Editing a nanobody against a DUF4176 domain-containing protein

Target, a DUF4176 domain-containing protein from Lactobacillaceae (possibly one domain of it): MKKMEFLPLGSIVILHGTVKKLMIIQRAVQVEQNQEKKYFDYGAALYPEGLVENRVAYFNQPDIAKVIDVGYKDDDDNLMQEQINDVLVKLDDSGNPDPFAEVREDEEDGIKGE

Starting nanobody: QVQLQQSGGGLVQAGGSLRLSCAASGRTSNINTVGWFRQAPGKEREFVGGILWFDDSTTYADSVRGRFTISRDDAKATVYLQMNSLKPEDTAVYYCATSFFAKIDPDASDYDIWGQGTQVTVSS

Computed backbone of the complex, before any changes:
């Protein structure tokens, strides 16, 4: 099983094909659309605007064109990344994963379709 | 949930112009990308262009670049496809579609909410 290494929360990135900076505020998030759950490595808000009207841009590791600044990271982040990877292993092991098997607390409530 | 209502379209002579509209309602904060697609009779659906909601970045298929322009009106939660210098080859049913994905993806399978389609017919 492959471990994911995530950018820290607060990291500033630019995506391929875009011009504005995004600040990562969510990692390993599931969102619901049309009663289907979709997984994204990251959710981000516009920098420097922040989270306005619950608008979160979702993307994955390969979509990042440039990392402008790496966010704060400490032992709390290391532990959180371990917990995220534990959840991802369980999703992987279930085959067609249960969207709610385990979800990290970093996710925005307003991003779920409810 | 998001719902898309398309309008515009119709019959136009070659060299003419049309503007298509795609009005979103519901939880419009769930929209990060709007794509335009078209499907001519007997052909596969093809990407026309798209716009990223966050920064208004646009991308166009080579066949329409320079002739078509995508824009949006935040107050109306509406995206427009302005089509100029129309050719008979542009005859198709045009669809708008939305995605959470902050990427203008030419692959139609990455879009989940679709408008109902509108016919554009360009006569020679």
């Amino acid at each position: 099983m492959k471990k994911m290494e995530f950018l820290p929360l607060g990291s500033i990135v630019i995506l391929h094909g875009t011009v504005k900076k995004l600040m990562i505020i969510q990692r390993a998030v599931q969102v619901e659309q049309n009663q289907e759950k979709k997984y994204f490595d990251y959710g981000a808000a516009l920098y420097p605007e922040g989270l306005v009207e619950n608008r979160v841009a979702y993307f994955n590791q390969p979509d990042i064109a440039k990392v402008i600044d790496v966010g704060y990271k400490d032992d709390d982040d290391n532990l959180m990344q371990e917990q995220i990877n534990d959840v991802l292993v369980k999703l992987d092991d279930s085959g067609n994963p249960d969207p709610f098997a385990e979800v990290r607390e970093d996710e925005e409530d307003g991003i779920k379709g409810e | 949930q998001v719902q898309l209502q398309q309008s515009g379209g119709g019959l136009v002579q070659a060299g003419g112009s049309l503007r298509l509209s795609c009005a979103a309602s519901g939880r419009t904060s769930n929209i990060n990308t709007v794509g335009w697609f078209r499907q001519a009779p007997g052909k596969e659906r093809e990407f026309v262009g798209g716009i990223l909601w966050f920064d208004d970045s646009t991308t166009y298929a080579d066949s329409v670049r320079g002739r078509f322009t995508i824009s949006r009106d935040d107050a109306k939660a509406t995206v427009y496809l302005q089509m100029n210098s129309l050719k008979p080859e542009d005859t198709a049913v045009y669809y708008c579609a939305t995605s959470f994905f902050a990427k203008i993806d030419p692959d139609a399978s990455d879009y989940d909410i679709w408008g109902q389609g509108t016919q554009v017919t360009v006569s020679s």

The site consisted mostly of strands and loops. Target strand residues V31, F40, L46, A57 and Y58 offered nonpolar surface, while the loops around T18, N34 and R55 offered polar groups. The nanobody's CDR1 lay against target R55 and V56, CDR2 reached from the T18 loop to L46 and A57, and CDR3 covered F40 and Y58, with salt bridges to target K38 and D63.

All structures and binding effects here were computed, and none of the nanobodies was made or measured. Numbering is sequential along each chain and follows no antibody scheme. Each step edited the best design so far, called the reference.

Step 1. N32->K + S57->G came out far behind the starting design in the prediction. In CDR1, binder N32 had hydrogen-bonded to the backbone of target V56, while S57 in CDR2 only grazed target G17, T18 and V19. The edited nanobody could not be placed reliably. A long, charged lysine may have fitted poorly against the strand, but the effects of the two edits could not be separated, and both were dropped.

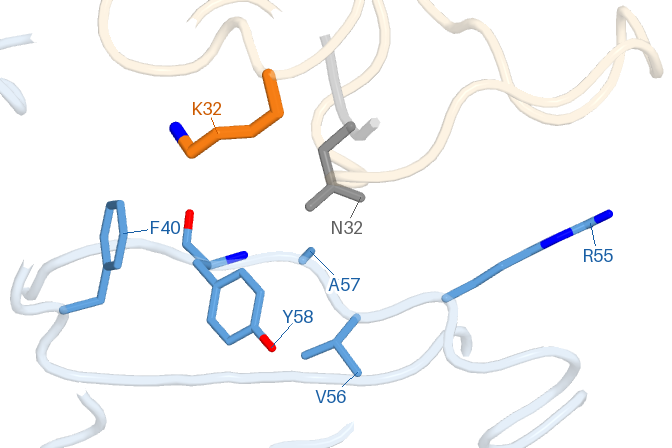
The N32->K edit near target R55, V56 and Y58, with the old side chain gray, the new one orange and target residues blue. Each close-up shows one of several predicted models, with close polar atoms joined by dashes; a bond that most other predictions lack is treated as absent in the text.

Step 2. With F101->M + A102->L in CDR3, predicted affinity decreased. Binder F101 had rested against target F40, F59 and D63, and binder A102 against target A57, its backbone hydrogen-bonded to that of target Y58. No dependable pose emerged for the variant. Backbone pairing requires a close approach that leucine might obstruct, although the methionine could also have been responsible. Neither edit was kept.

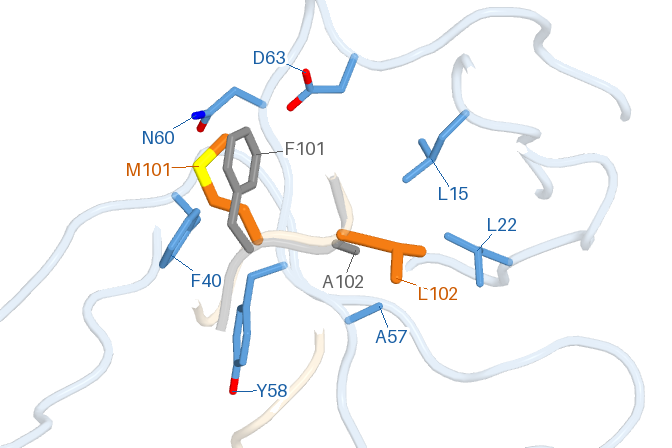
The F101->M + A102->L edits with target F40, A57, Y58 and D63.

Step 3. I31->V left predicted binding about the same. This CDR1 residue hydrogen-bonded to target R55 through its backbone, and valine kept that bond although the pose shifted. A main-chain contact can plausibly tolerate a slightly shorter side chain. The reference retained isoleucine.

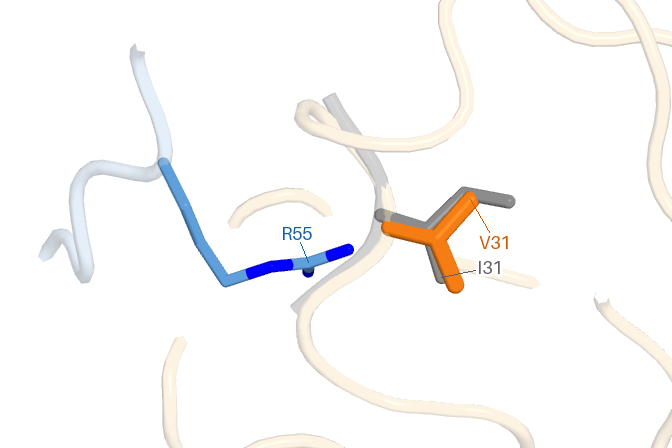
The I31->V edit beside target R55.

Step 4. N32->G came out level with the reference in the prediction. Glycine lost the hydrogen bond to target V56, and binder T28, I31 and W53 lost their contacts with target R55. That arginine instead formed a salt bridge with binder D74, while also lying near the like charge of binder R72. The new arrangement may have offset the losses, but it brought no advantage and was not adopted.

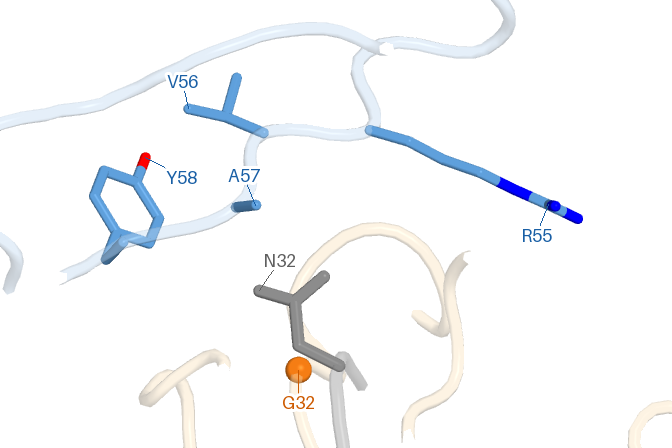
The N32->G edit with target R55, V56, A57 and Y58.

Step 5. F54->L in CDR2 was expected neither to help nor to hurt. The phenylalanine ring had lain against target L46, R55, V56 and A57, whereas leucine found no lasting partner. The pose moved, and binder T28, D55 and I113 also lost contacts. These losses did not explain the unchanged outcome. F54 stayed.

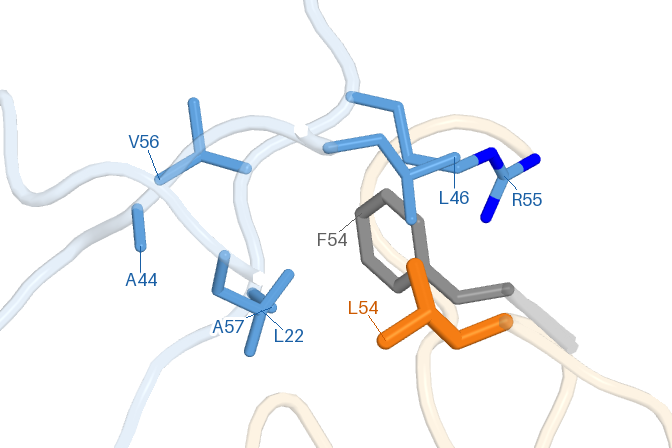
The F54->L edit with target L46, R55, V56 and A57.

Step 6. The N32->F variant was predicted to bind more weakly. Phenylalanine has no side-chain group to replace the hydrogen bond to target V56, and the nanobody's placement became uncertain. Since glycine had lost the same bond without penalty, the ring's bulk probably contributed. The edit was discarded.

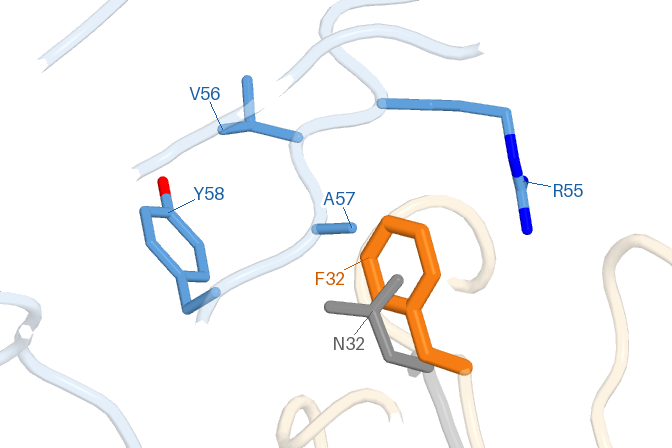
The N32->F edit alongside target R55 through Y58.

Step 7. S57->Y made no appreciable difference to predicted affinity. Where serine had skimmed the target loop, tyrosine settled against target G17, but binder D55 lost its packing with target V19. One contact seems to have been traded for another, and the starting design remained the reference.

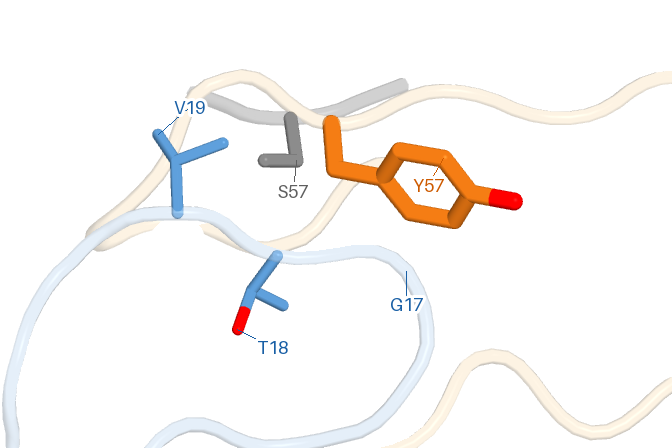
The S57->Y edit with target G17, T18 and V19.

Step 8. With F101->A + D110->G in CDR3, the modelled interface improved greatly. Alanine still touched target F40 but gave up the ring's contacts with target F59 and D63. Binder D110 had only brushed target K38, and glycine made no steady contact. In CDR2, F54 gained packing with target K20, and D55 exchanged its contacts with target V19 for a hydrogen bond to target T18. Binder K103 lost its salt bridge to target D63. A smaller side chain or a more flexible backbone may have let the loops seat better, though neither edit was tried alone. Both entered the new reference.

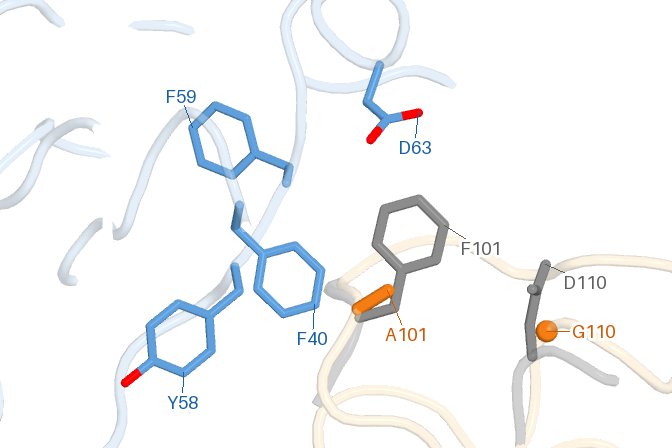
The F101->A + D110->G edits with target F40, Y58, F59 and D63.

Step 9. Predicted affinity decreased sharply with K103->N. Both lysine and asparagine made only marginal contact with target D63, so the local contacts did not account for so large a change. Removing a positive charge near that aspartate may have cost longer-range attraction. CDR2 also slipped back: binder F54 left target K20, and binder D55 traded its hydrogen bond to target T18 for its earlier contacts with V19. K103 was retained in CDR3.

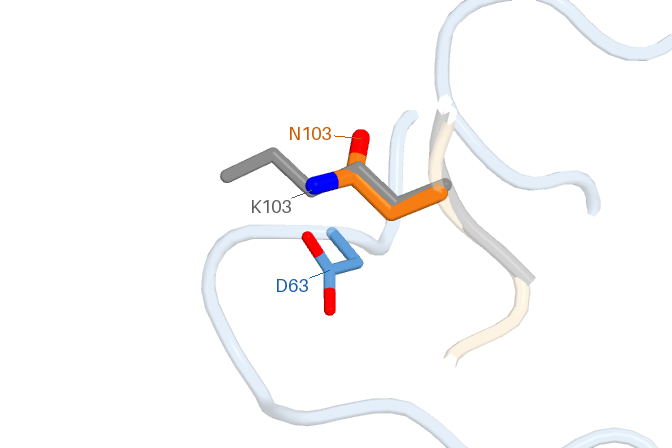
The K103->N edit beside target D63.

Step 10. S29->K in CDR1 was predicted to bind about as tightly as the reference. Serine had been at the fringe of target E53, N54 and R55, and lysine formed a backbone hydrogen bond to R55. Its charged tip gained no salt bridge, which may be why it added little. The edit was not carried forward.

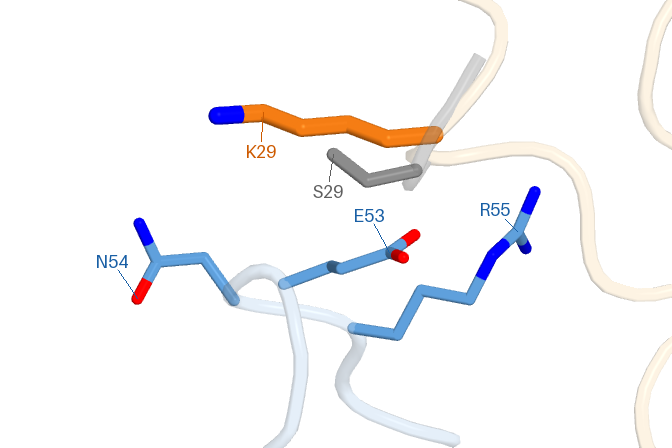
The S29->K edit with target E53, N54 and R55.

Step 11. F100->L in CDR3 came out ahead in the prediction. Leucine preserved the packing against target V31, Q33, F40 and Y58, and touched K38 in place of E32. New hydrogen bonds joined the backbone of binder V2 to target N34 and binder N30 to target Q33, while one between binder S57 and target G17 disappeared. The smaller, branched side chain may have satisfied the nonpolar patch while allowing neighbouring residues closer. This design became the reference.

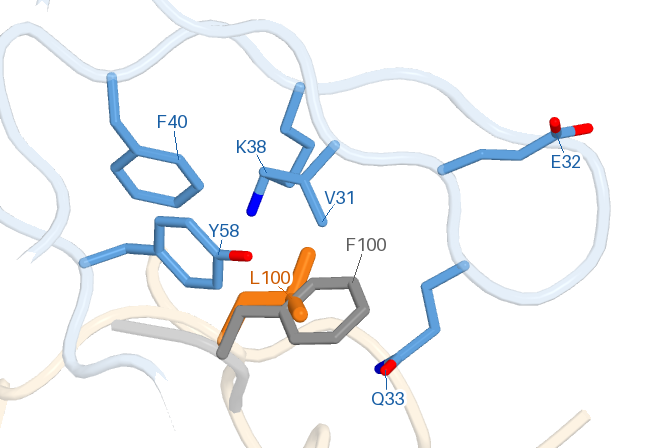
The F100->L edit with target V31, Q33, K38, F40 and Y58.

Step 12. S57->G + L100->D was expected to hurt binding severely. Aspartate retained only target F40 from leucine's partners, and the new hydrogen bonds from binder V2 and N30 vanished. Binder position 57 remained in faint contact with target G17. The cost of stripping water from a carboxylate on a largely nonpolar patch is a likely explanation, but S57->G was never tried alone and could have contributed. Both edits were rejected.

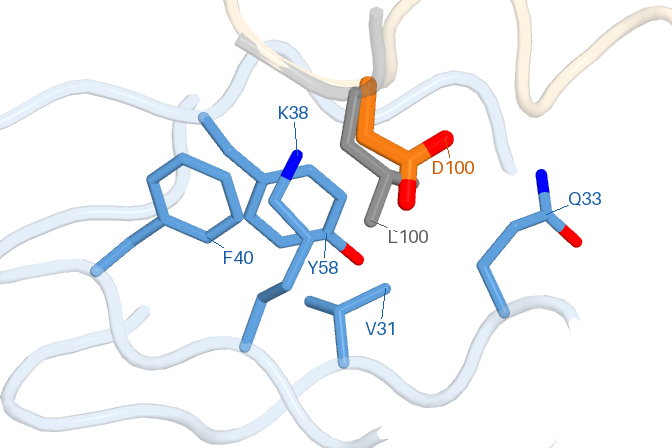
The L100->D edit with target V31, Q33, K38, F40 and Y58.

Step 13. The modelled interface deteriorated with F54->Y + D55->N in CDR2. Tyrosine kept the ring's contacts with target K20, L22, L46 and A57 but lost T18. Asparagine, like aspartate, hydrogen-bonded to target T18 and lay against K20, and binder Q1 gained contact with target N34. The penalty could have come from placing a hydroxyl among leucines, from removing a negative charge near lysine, or from both. The reference was unchanged.

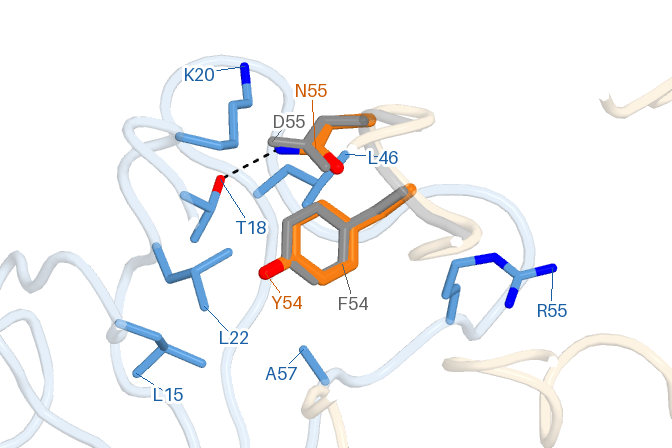
The F54->Y + D55->N edits with target T18, K20, L22, L46 and A57.

Step 14. N32->S fell behind in the prediction and was set aside. Serine made only glancing contact with target V56, A57 and Y58, apparently too short to reproduce asparagine's hydrogen bond. Binder V2 also lost its bond to target N34, and binder L100 its contact with target K38. Unlike glycine on the earlier reference, serine brought no new salt bridge elsewhere that might have compensated.

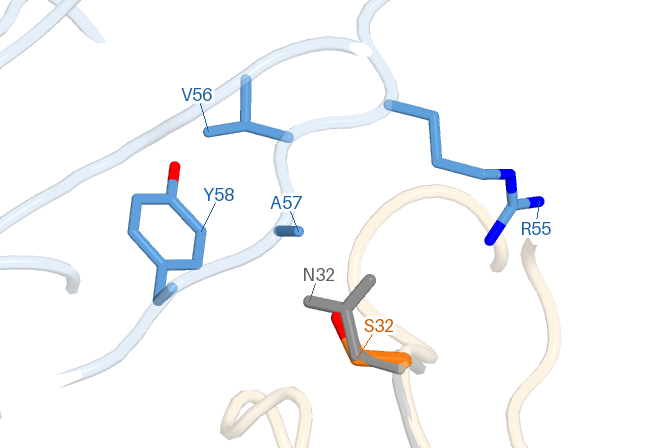
The N32->S edit with target R55, V56, A57 and Y58.

Step 15. Predicted affinity held steady with I113->L in CDR3. Isoleucine had pressed against target Q33 and N34, whereas leucine scarcely reached N34. Binder V2 picked up packing with target Q33, perhaps offsetting the loss of binder N30's bond to that residue and of binder L100's contact with target Y58. Binder D74 also came near the like charge of target E53. The reference kept I113.

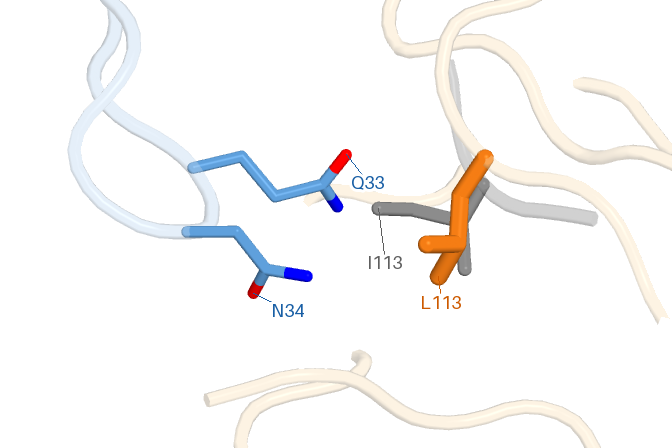
The I113->L edit beside target Q33 and N34.

Step 16. The L52->G variant was predicted to bind much more weakly. This CDR2 leucine had leaned on target T18, and glycine offered nothing in its place. Binder F54 lost target T18 and K20 and met R55, while binder D55 returned to target V19. Leucine therefore seems to have helped position its loop, which glycine may also have made more flexible. The edit was dropped.

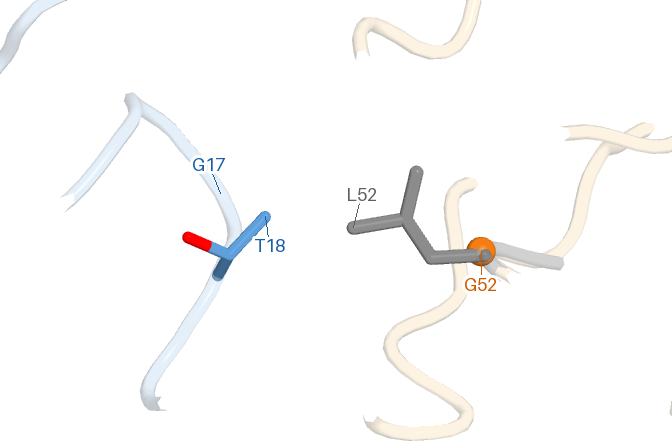
The L52->G edit with target G17 and T18.

The best design overall came from step 11. It carried F100->L + F101->A + D110->G, had a confidently modelled interface, and was predicted to bind far more tightly than the start.

Final nanobody: QVQLQQSGGGLVQAGGSLRLSCAASGRTSNINTVGWFRQAPGKEREFVGGILWFDDSTTYADSVRGRFTISRDDAKATVYLQMNSLKPEDTAVYYCATSLAAKIDPDASGYDIWGQGTQVTVSS

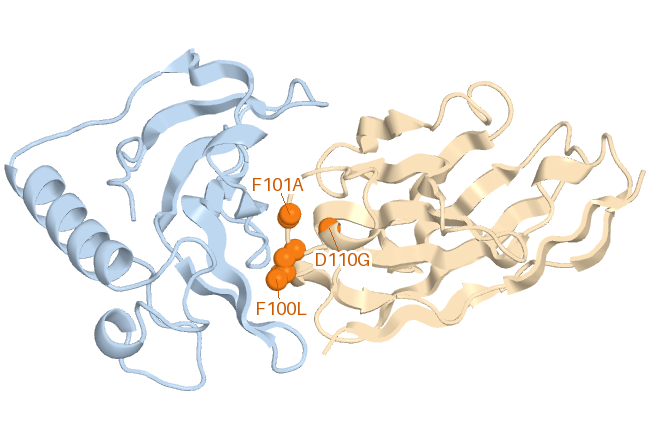
The whole final complex, with the target pale blue, the binder pale orange and the side chains that differ from the start as orange spheres.

For this target, the predictions favored compact nonpolar side chains in the middle of CDR3: binder L100 against target V31, F40 and Y58, A101 against target F40, and A102 against target A57, with its backbone paired to target Y58. The benefit of A101 was seen only together with G110. They also favored a positive charge at binder 103, whose salt bridge to target D63 appeared in the final model, though not in every model along the way. Binder D112 paired with target K38 but was never edited.

In CDR2, the predictions favored leucine at 52 against target T18, and the nonpolar F54 with the acidic D55 near target K20, although leucine at 54 was tolerated in the starting design. In CDR1, nothing tried surpassed N32 and its hydrogen bond to target V56. Binder positions 29, 31, 57 and 113 each accepted a substitution without gain.

The predictions argued against glycine at binder 52, asparagine at 103, and phenylalanine or serine at 32. On the less certain evidence of paired edits, they also disfavored a charge at 32 or 100, glycine at 57, methionine and leucine at 101 and 102, and tyrosine and asparagine at 54 and 55.